Sequence changes in a 64-residue minibinder against a DUF6705 family protein

The target is a DUF6705 family protein from uncultured Flavobacterium sp.; the sequence used may be one domain of it.
Target sequence: MKKITIIAILLLSALQSKAQNIVPVEKAIDYWTVNKGIPADTYLKDVNNLFAPYIGIWKGTINNKTYTFFITKITETGNSRSEDVLIIHHLIVDNMGSTLEDTRLSKTRPHMRGWHFSKDLTYYSLRYIGENSRCGRKGQIFVKRVNATTISLRLSPQPEPDMYNFTRCPGGKMAEQILPTETPVTLVKQ
Starting binder sequence: MKPISEYEDLDDFFDDAYLYSDYPFTTKDLFDMYRSLKSQGLSDKEILEILYEIFYRFYFKRDR

The two are predicted to dock like this:
Amino acid sequence: MKKITIIAILLLSALQSKAQNIVPVEKAIDYWTVNKGIPADTYLKDVNNLFAPYIGIWKGTINNKTYTFFITKITETGNSRSEDVLIIHHLIVDNMGSTLEDTRLSKTRPHMRGWHFSKDLTYYSLRYIGENSRCGRKGQIFVKRVNATTISLRLSPQPEPDMYNFTRCPGGKMAEQILPTETPVTLVKQ
Amino acid sequence: MKPISEYEDLDDFFDDAYLYSDYPFTTKDLFDMYRSLKSQGLSDKEILEILYEIFYRFYFKRDR
Repeated sequence: MKKITIIAILLLSALQSKAQNIVPVEKAIDYWTVNKGIPADTYLKDVNNLFAPYIGIWKGTINNKTYTFFITKITETGNSRSEDVLIIHHLIVDNMGSTLEDTRLSKTRPHMRGWHFSKDLTYYSLRYIGENSRCGRKGQIFVKRVNATTISLRLSPQPEPDMYNFTRCPGGKMAEQILPTETPVTLVKQ
Repeated sequence: MKPISEYEDLDDFFDDAYLYSDYPFTTKDLFDMYRSLKSQGLSDKEILEILYEIFYRFYFKRDR
């Protein structure tokens, strides 16, 4: 009886030593708002399948630009924590057919990498680094589900003063944003 | 993140830091470290090596 109890305790201890703490990915914002950071040995997992409605190829036009976004979910694994995030690759062309930005073949950088859901789950935010990030094409992207076949996307540009201290922007001026900053672009699932 | 040898310059590193930074370690903290190291006379290349090691340990290794 004593030997069986000891064996059961040892087995439970071994199982516990391998477990990550699974936290729903939508709870990530709670760590940012309470200033504690994400704990070690935590997996921010999409347990409620909140990313599925955003995954796919999305296309829309605003301000004489056509936007195509390729949205996927990935799991980023580190030494002490893991996280499910959306990654977006994109193609932006003007009304003359010229490519303004194209990250479809980027292998070194996720130019749009997920951050967190809003607390009320009405949107998902990502961090954006454009091909011309040195001239200010970077910031926070907000993606909002409109209905089963439609999402919207908007950029809040990063007004980062320290960029002017590091960045070697030709001409010394912020570039005009190519992602919509005022009215969101409406995107239809392809 | 890219391997350190693939960064063109410090601005390229700060772009990755923006994409991957996690609370409570922010891009502002890295920028403040840069200003301090620059004021001590270090080159941007030397600073990149220092900040990459700090950010990589904080972000991926969690050593302490």
Every structure, contact and outcome below is computed by a structural model, not measured, and is best read as likely but unverified.

Round 1 introduces K2Y, Y18L, L19G and D22Y into the starting design. The predicted effect of these swaps on target engagement is a large reduction relative to the best design so far, which stays the start. Before the change, binder K2 sits in a loop near the like-charged target R109. On helix 1, Y18 packs on target R127, I129, K138 and G139 and its side chain H-bonds to the backbone of G139, while L19 packs on R109, R127 and I129. D22, in the next loop, packs on W32. The variant settles into no reliable binding mode, so its new contacts cannot be read. One likely factor is that G19 has no side chain to replace leucine's apolar packing.

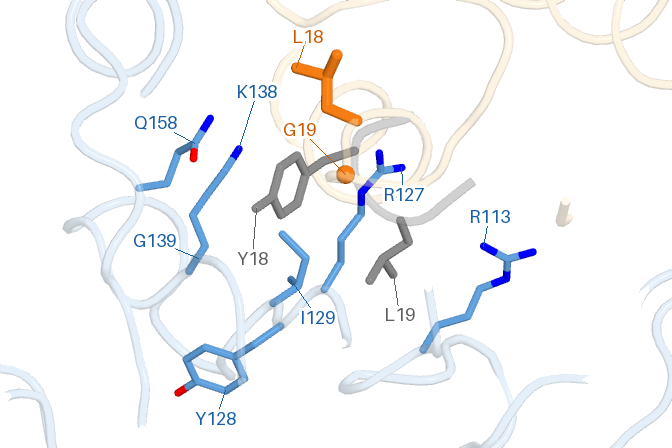
Close-up of Y18L and L19G laid onto the earlier design's pose, with old side chains in gray, new ones in orange and target residues, including R127, I129, K138 and G139, in blue. Only one of the repeated predictions is pictured each time, with dashes for its possible hydrogen bonds; a bond that most other predictions lack is treated as absent in the text.

Round 2 tests E8N, D11S, D15A and Y23S on the starting design. For this binder, the combination is predicted to hinder binding severely, and the start is kept. In the start, E8 (loop) and D11 (helix 1) form salt bridges with target R134, and D15 (helix 1) forms them with R109 and K138. Y23, in a loop, packs on W32 and N35. No dependable pose emerges for the variant. Three of the swaps remove a negative charge facing basic target residues, which probably contributes, though the round cannot separate them from Y23S.

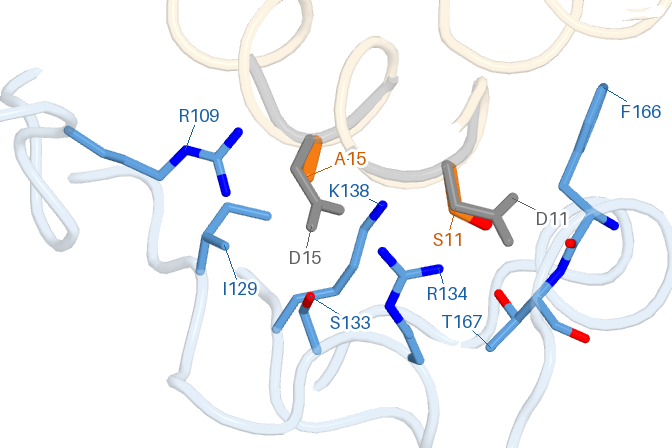
Close-up of D11S and D15A laid onto the earlier design's pose, with target residues R109, R134, K138 and F166.

Round 3 brings D12Y, L19E, D22W and Y34W to the starting design. The variant is thought to leave this binder far less able to bind the target, so nothing is carried forward. D12 (helix 1) makes a salt bridge with target R109, and its backbone H-bonds to the same residue. L19 packs on R109, R127 and I129, D22 on W32, and Y34 (helix 2) on F166. Once more the model finds no trustworthy placement. E19 would put a charge where leucine offers an apolar surface to I129, a plausible but unisolated part of the loss.

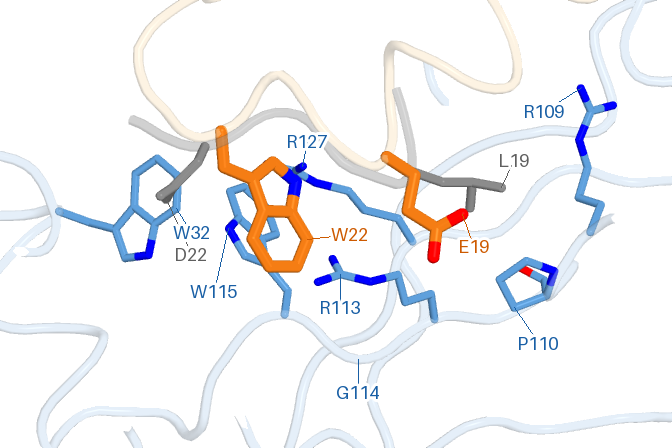
Close-up of L19E and D22W laid onto the earlier design's pose, with target residues W32, R109, R113 and R127.

Round 4 makes K2R and Y18F in the starting design. Judged against the best design so far, the variant's predicted hold on the target is firmer, and it becomes the new best. R2 keeps its positive charge close to target R109. F18 retains the backbone H-bond to R127 and packs on R127 and G139, but gives up tyrosine's side-chain H-bond to the G139 backbone and its packing on I129 and K138. The pose shifts: D16 now packs on R109, P24 on W115, and the F25 backbone H-bonds to R127, while Y23 no longer packs on W32. The contacts at the swapped positions do not explain the gain; the shift may matter more.

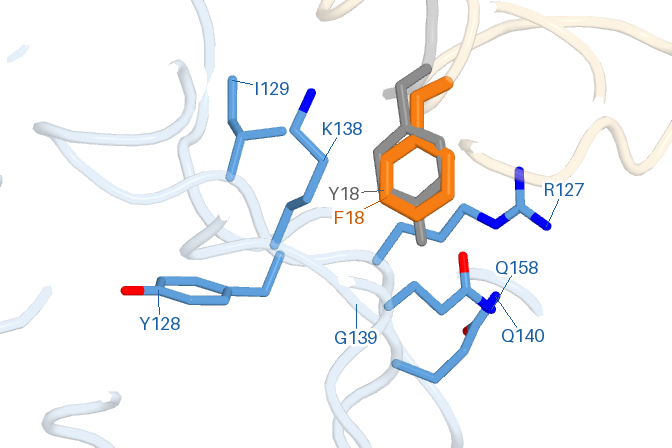
Close-up of Y18F, with target residues R127, I129, K138 and G139.

Round 5 adds D22P and R57V to that design. With these swaps introduced, the predicted affinity of the binder for the target falls, and the round 4 design stays in place. D22 had formed a salt bridge with target R81; P22 packs on W32 instead. Position 57, on helix 3, has no steady target contact before or after. R2 gains a side-chain H-bond to the backbone of T108, but D16 loses its packing on R109 and F25 its backbone H-bond to R127. Losing the negative charge opposite R81 may be part of the cost.

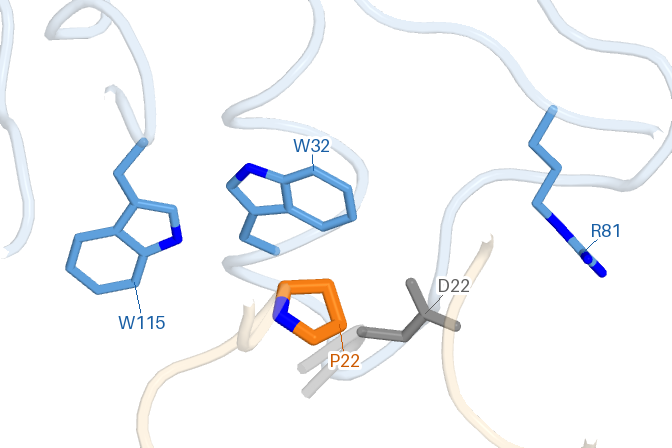
Close-up of D22P, with target residues W32, R81 and W115.

Round 6 tries L19Y and T26H on the round 4 design. The predicted effect on target engagement is a large reduction relative to the best design so far, which is unchanged. L19 had packed on target R109, R113, R127 and I129, with its backbone H-bonded to R113; T26, in a loop, had only a slight contact with Q158. The variant yields no pose worth interpreting. Tyrosine is bulkier than leucine and carries a polar hydroxyl, either of which could suit this spot poorly.

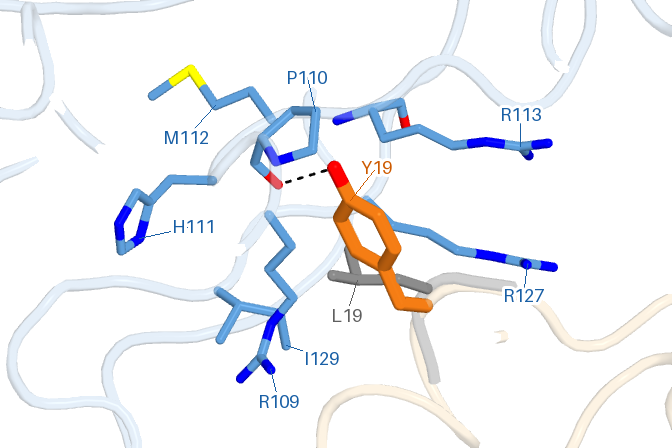
Close-up of L19Y, with target residues R109, R113, R127 and I129.

Round 7 combines Y23P, P24E, F31Y and Y59K in the round 4 design. For this binder, the set is predicted to help binding, and all four swaps are carried forward. In the loop after helix 1, P23 packs on target W32, which Y23 had only grazed. P24 had packed on W32 and W115; E24 packs on G37, H-bonds through its side chain to the I38 backbone and forms a salt bridge with R81. On helix 2, residue 31 moves from D162 and M163 to Y164 and F166. K59, on helix 3, lies near the like-charged R81 and R113. The new opposite-charge pairing at E24 is a reasonable contributor, but the four swaps are not separated.

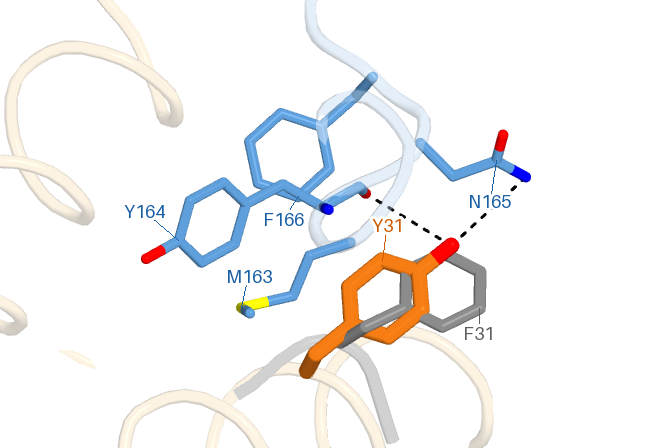
Close-up of F31Y, with the old binder laid onto the new pose and target residues M163, Y164 and F166.

Round 8 puts L19F, S21N, F58L and R64K into the round 7 design. The variant is thought to leave this binder far less able to bind the target, and the round 7 design remains the best. L19 had packed on target R109, P110, R113, R127 and I129. S21 (loop) had H-bonded to R127 through its backbone and side chain, and R64 (loop) had packed on A40 and paired with D41. F58 had no steady contact. No clear binding mode survives. F19 is still apolar, so size or shape, rather than polarity, may be the difficulty there.

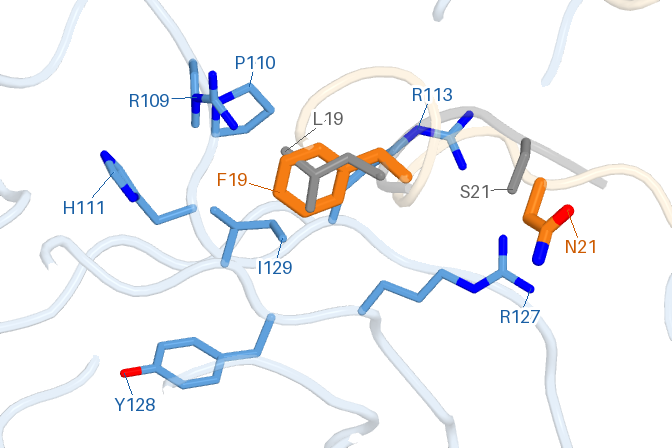
Close-up of L19F and S21N, with target residues R109, P110, R127 and I129.

Round 9 makes Y31W and F58E in the round 7 design. Judged against the best design so far, the variant's predicted hold on the target is looser, and it is set aside. Y31 had packed on target Y164 and F166; W31 keeps only Y164. Position 58 makes no steady contact either way. L10 and D11 also leave F166, although D11 gains a salt bridge with R168 and D15 one with R109. The reduced aromatic and apolar contact around F166 may outweigh those added charge pairs.

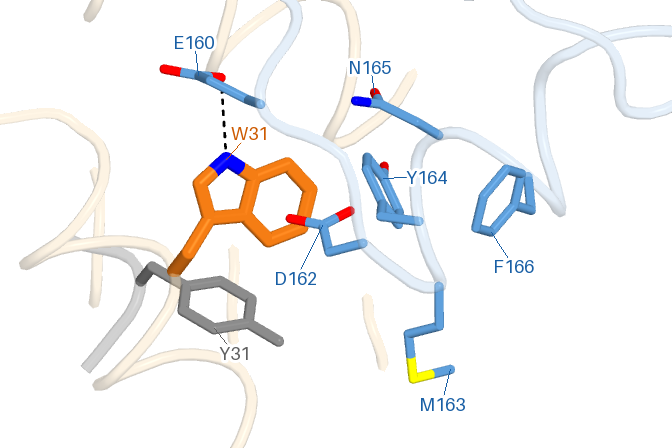
Close-up of Y31W, with target residues M163, Y164 and F166.

Round 10 tests Y31K and F60H on the round 7 design. With these swaps introduced, the predicted affinity of the binder for the target falls, so the best design is again unchanged. K31 packs on target Y164 but not F166, the same loss seen with W31. On helix 3, F60 had shared a backbone-to-backbone H-bond with N79, whereas H60 makes only marginal contact there. E24 also loses its salt bridge with R81. Replacing an aromatic ring with a flexible charged chain probably suits F166 poorly.

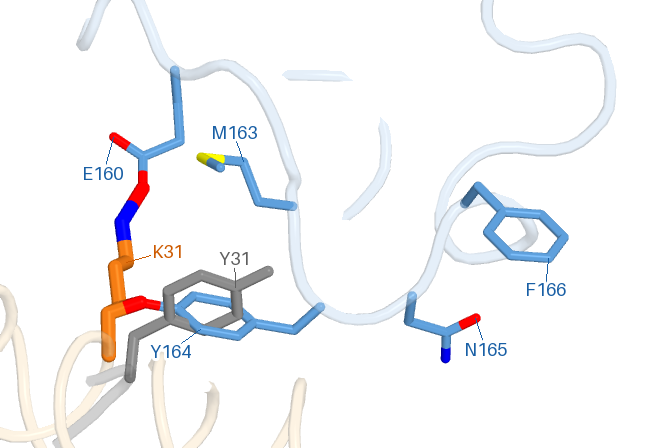
Close-up of Y31K, with target residues M163, Y164 and F166.

Round 11 introduces L19H and R62H into the round 7 design. The predicted effect on target engagement is a large reduction relative to the best design so far, which is retained. H19 H-bonds through its side chain to the backbone of target P110 and packs on R113, R127 and I129, but loses the packing on R109 and P110 and the backbone H-bond to R113. R62, in the C-terminal loop, gives up its backbone H-bond to S80. The pose shifts, and D9 loses its salt bridge with R134. Histidine's polar ring appears a weak substitute for leucine's apolar side chain.

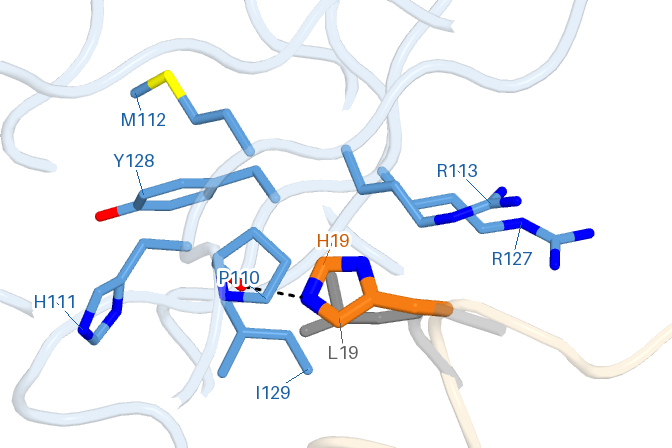
Close-up of L19H, with target residues P110, R113, R127 and I129.

Round 12 makes R2K and K59Y in the round 7 design. For this binder, the pair is predicted to hinder binding, and neither swap is kept. K2 still packs on target T108 and stays near R109, but lacks arginine's side-chain H-bond to the T108 backbone. Y59 touches R81 only lightly; it removes a like charge near R81 and R113, yet the outcome is no better for it. L10 and D11 also lose their packing on F166. Since lysine and arginine share a charge, the missing H-bond is the likelier cost at position 2.

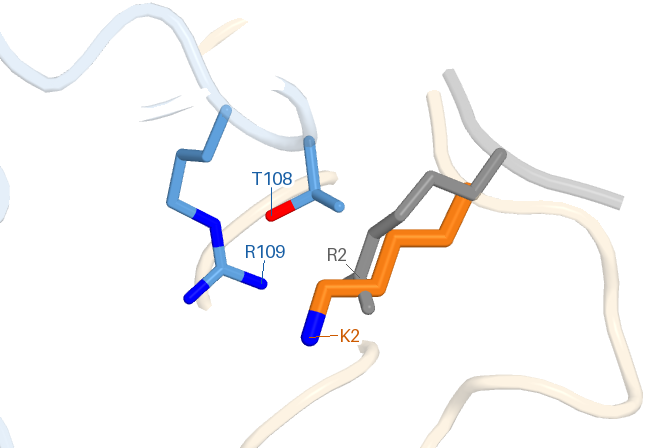
Close-up of R2K, with target residues T108 and R109.

Round 13 combines I4P and D11E in the round 7 design. The variant is thought to leave this binder better able to bind the target, and it becomes the new best. Position 4, in the N-terminal loop, has no steady contact before or after. D11 had packed on target R134, F166 and T167 and H-bonded to T167; E11 gives up T167 but forms salt bridges with R134 and K138. D22 and E24 lose their salt bridges with R81, while the backbones of D63 and R64 gain H-bonds to S80 and R81. Glutamate's longer acidic side chain plausibly suits this basic patch, though I4P came with it.

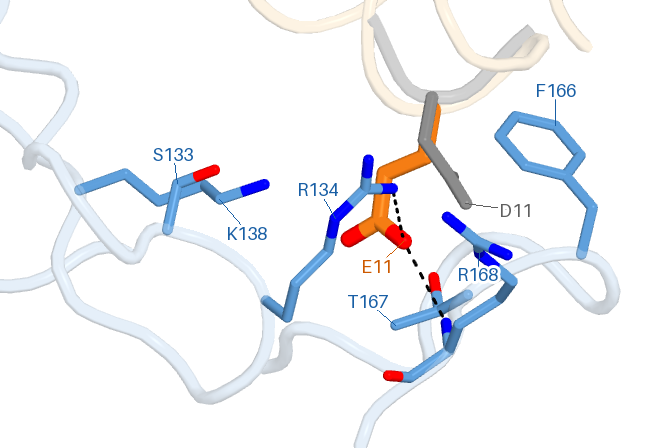
Close-up of D11E, with target residues R134, K138, F166 and T167.

Round 14 applies E11R, D16A, F18Y and E24G to the round 13 design. Judged against the best design so far, the variant's predicted hold on the target is much looser, and it is not adopted. R11 sits near the like-charged target R109, and A16 loses D16's salt bridge and packing there. Y18 regains a side-chain H-bond to the G139 backbone and adds one to Q158, while G24 makes only slight loop contacts. E8 and D9 lose their salt bridges with R134. Removing acidic side chains from a basic surface is the likeliest problem, and the extra H-bonds at Y18 do not rescue the set.

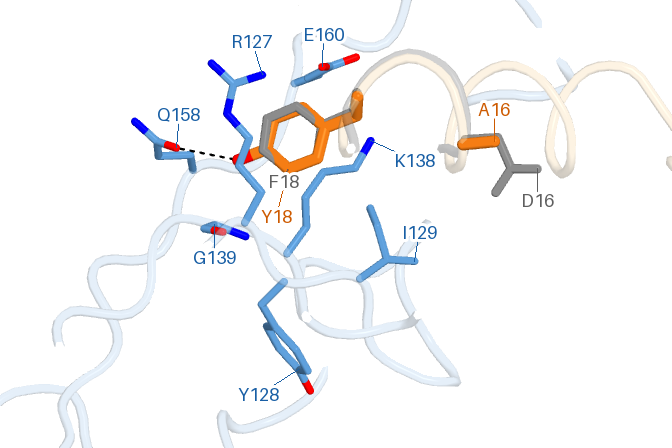
Close-up of F18Y and D16A, with target residues R127, K138, G139 and Q158.

Round 15 places E11T, F14S, Y20D and R62Y in the round 13 design. With these swaps introduced, the predicted affinity of the binder for the target falls sharply, and the round 13 design stands. E11 had paired with target R134 and K138, F14 had packed on Y164 and F166, and Y20 on P110 and R113, all from helix 1. R62 had H-bonded to S80 through its backbone and packed on R81. The variant has no pose that can be relied on. Losing two aromatic side chains and one acidic one from the same helix is a probable cause.

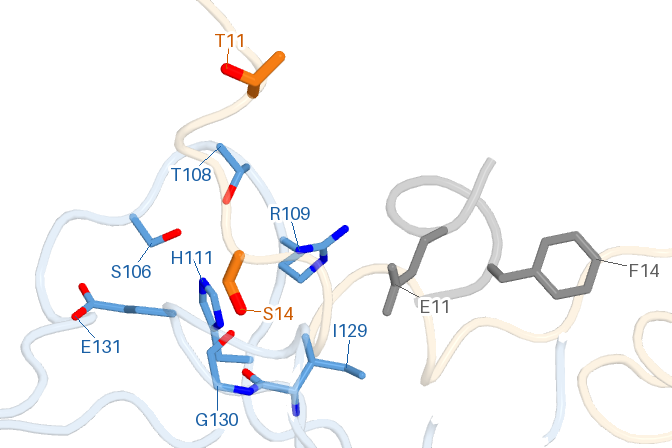
Close-up of E11T and F14S laid onto the earlier design's pose, with target residues R109, H111 and I129.

The best design overall is the one from round 13, predicted to bind far better than the start. It carries K2R, I4P, D11E, Y18F, Y23P, P24E, F31Y and Y59K.
Final binder sequence: MRPPSEYEDLEDFFDDAFLYSDPEFTTKDLYDMYRSLKSQGLSDKEILEILYEIFYRFKFKRDR

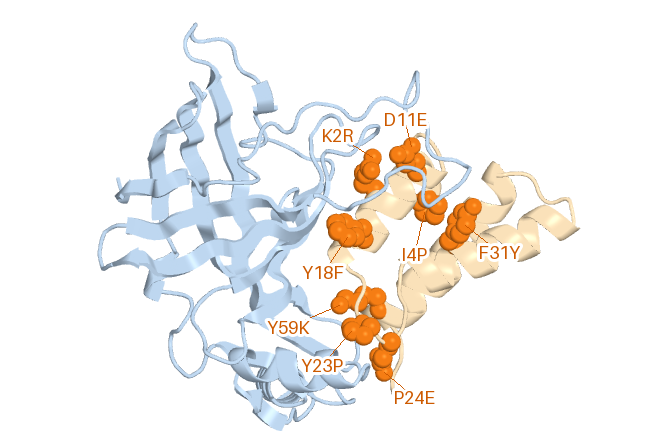
The whole final complex, with the target in pale blue, the binder in pale orange and the side chains that differ from the start as orange spheres.

Every round changed several residues, so these lessons describe what the predictions favor, not proven single effects. The target offers a basic surface at R109, R134, K138 and R168, and the predictions favor acidic side chains facing it at binder positions 8, 9, 11, 12, 15 and 16. At 11, glutamate appears in an improved design, while serine, threonine and arginine appear only in poor ones. Leucine is favored at 19, against R109, P110, R127 and I129: glycine, glutamate, tyrosine, phenylalanine and histidine all came with large predicted losses. Around Y164 and F166, aromatic side chains at 14, 31 and 34 are favored, with tyrosine ahead of tryptophan and lysine at 31. Phenylalanine at 18 is compatible with the best predictions, though its advantage over tyrosine is not isolated. Arginine at 2 can H-bond to the T108 backbone. Aspartate at 22, proline at 23 and glutamate at 24 suit the stretch around W32 to G37, and K59 pairs with E83 in the final model. Residues 60 to 64 add backbone H-bonds to N79, S80 and R81. The main things to avoid are neutral or positive replacements on the acidic face, any tested substitute for L19, and loss of the aromatic contacts with F166.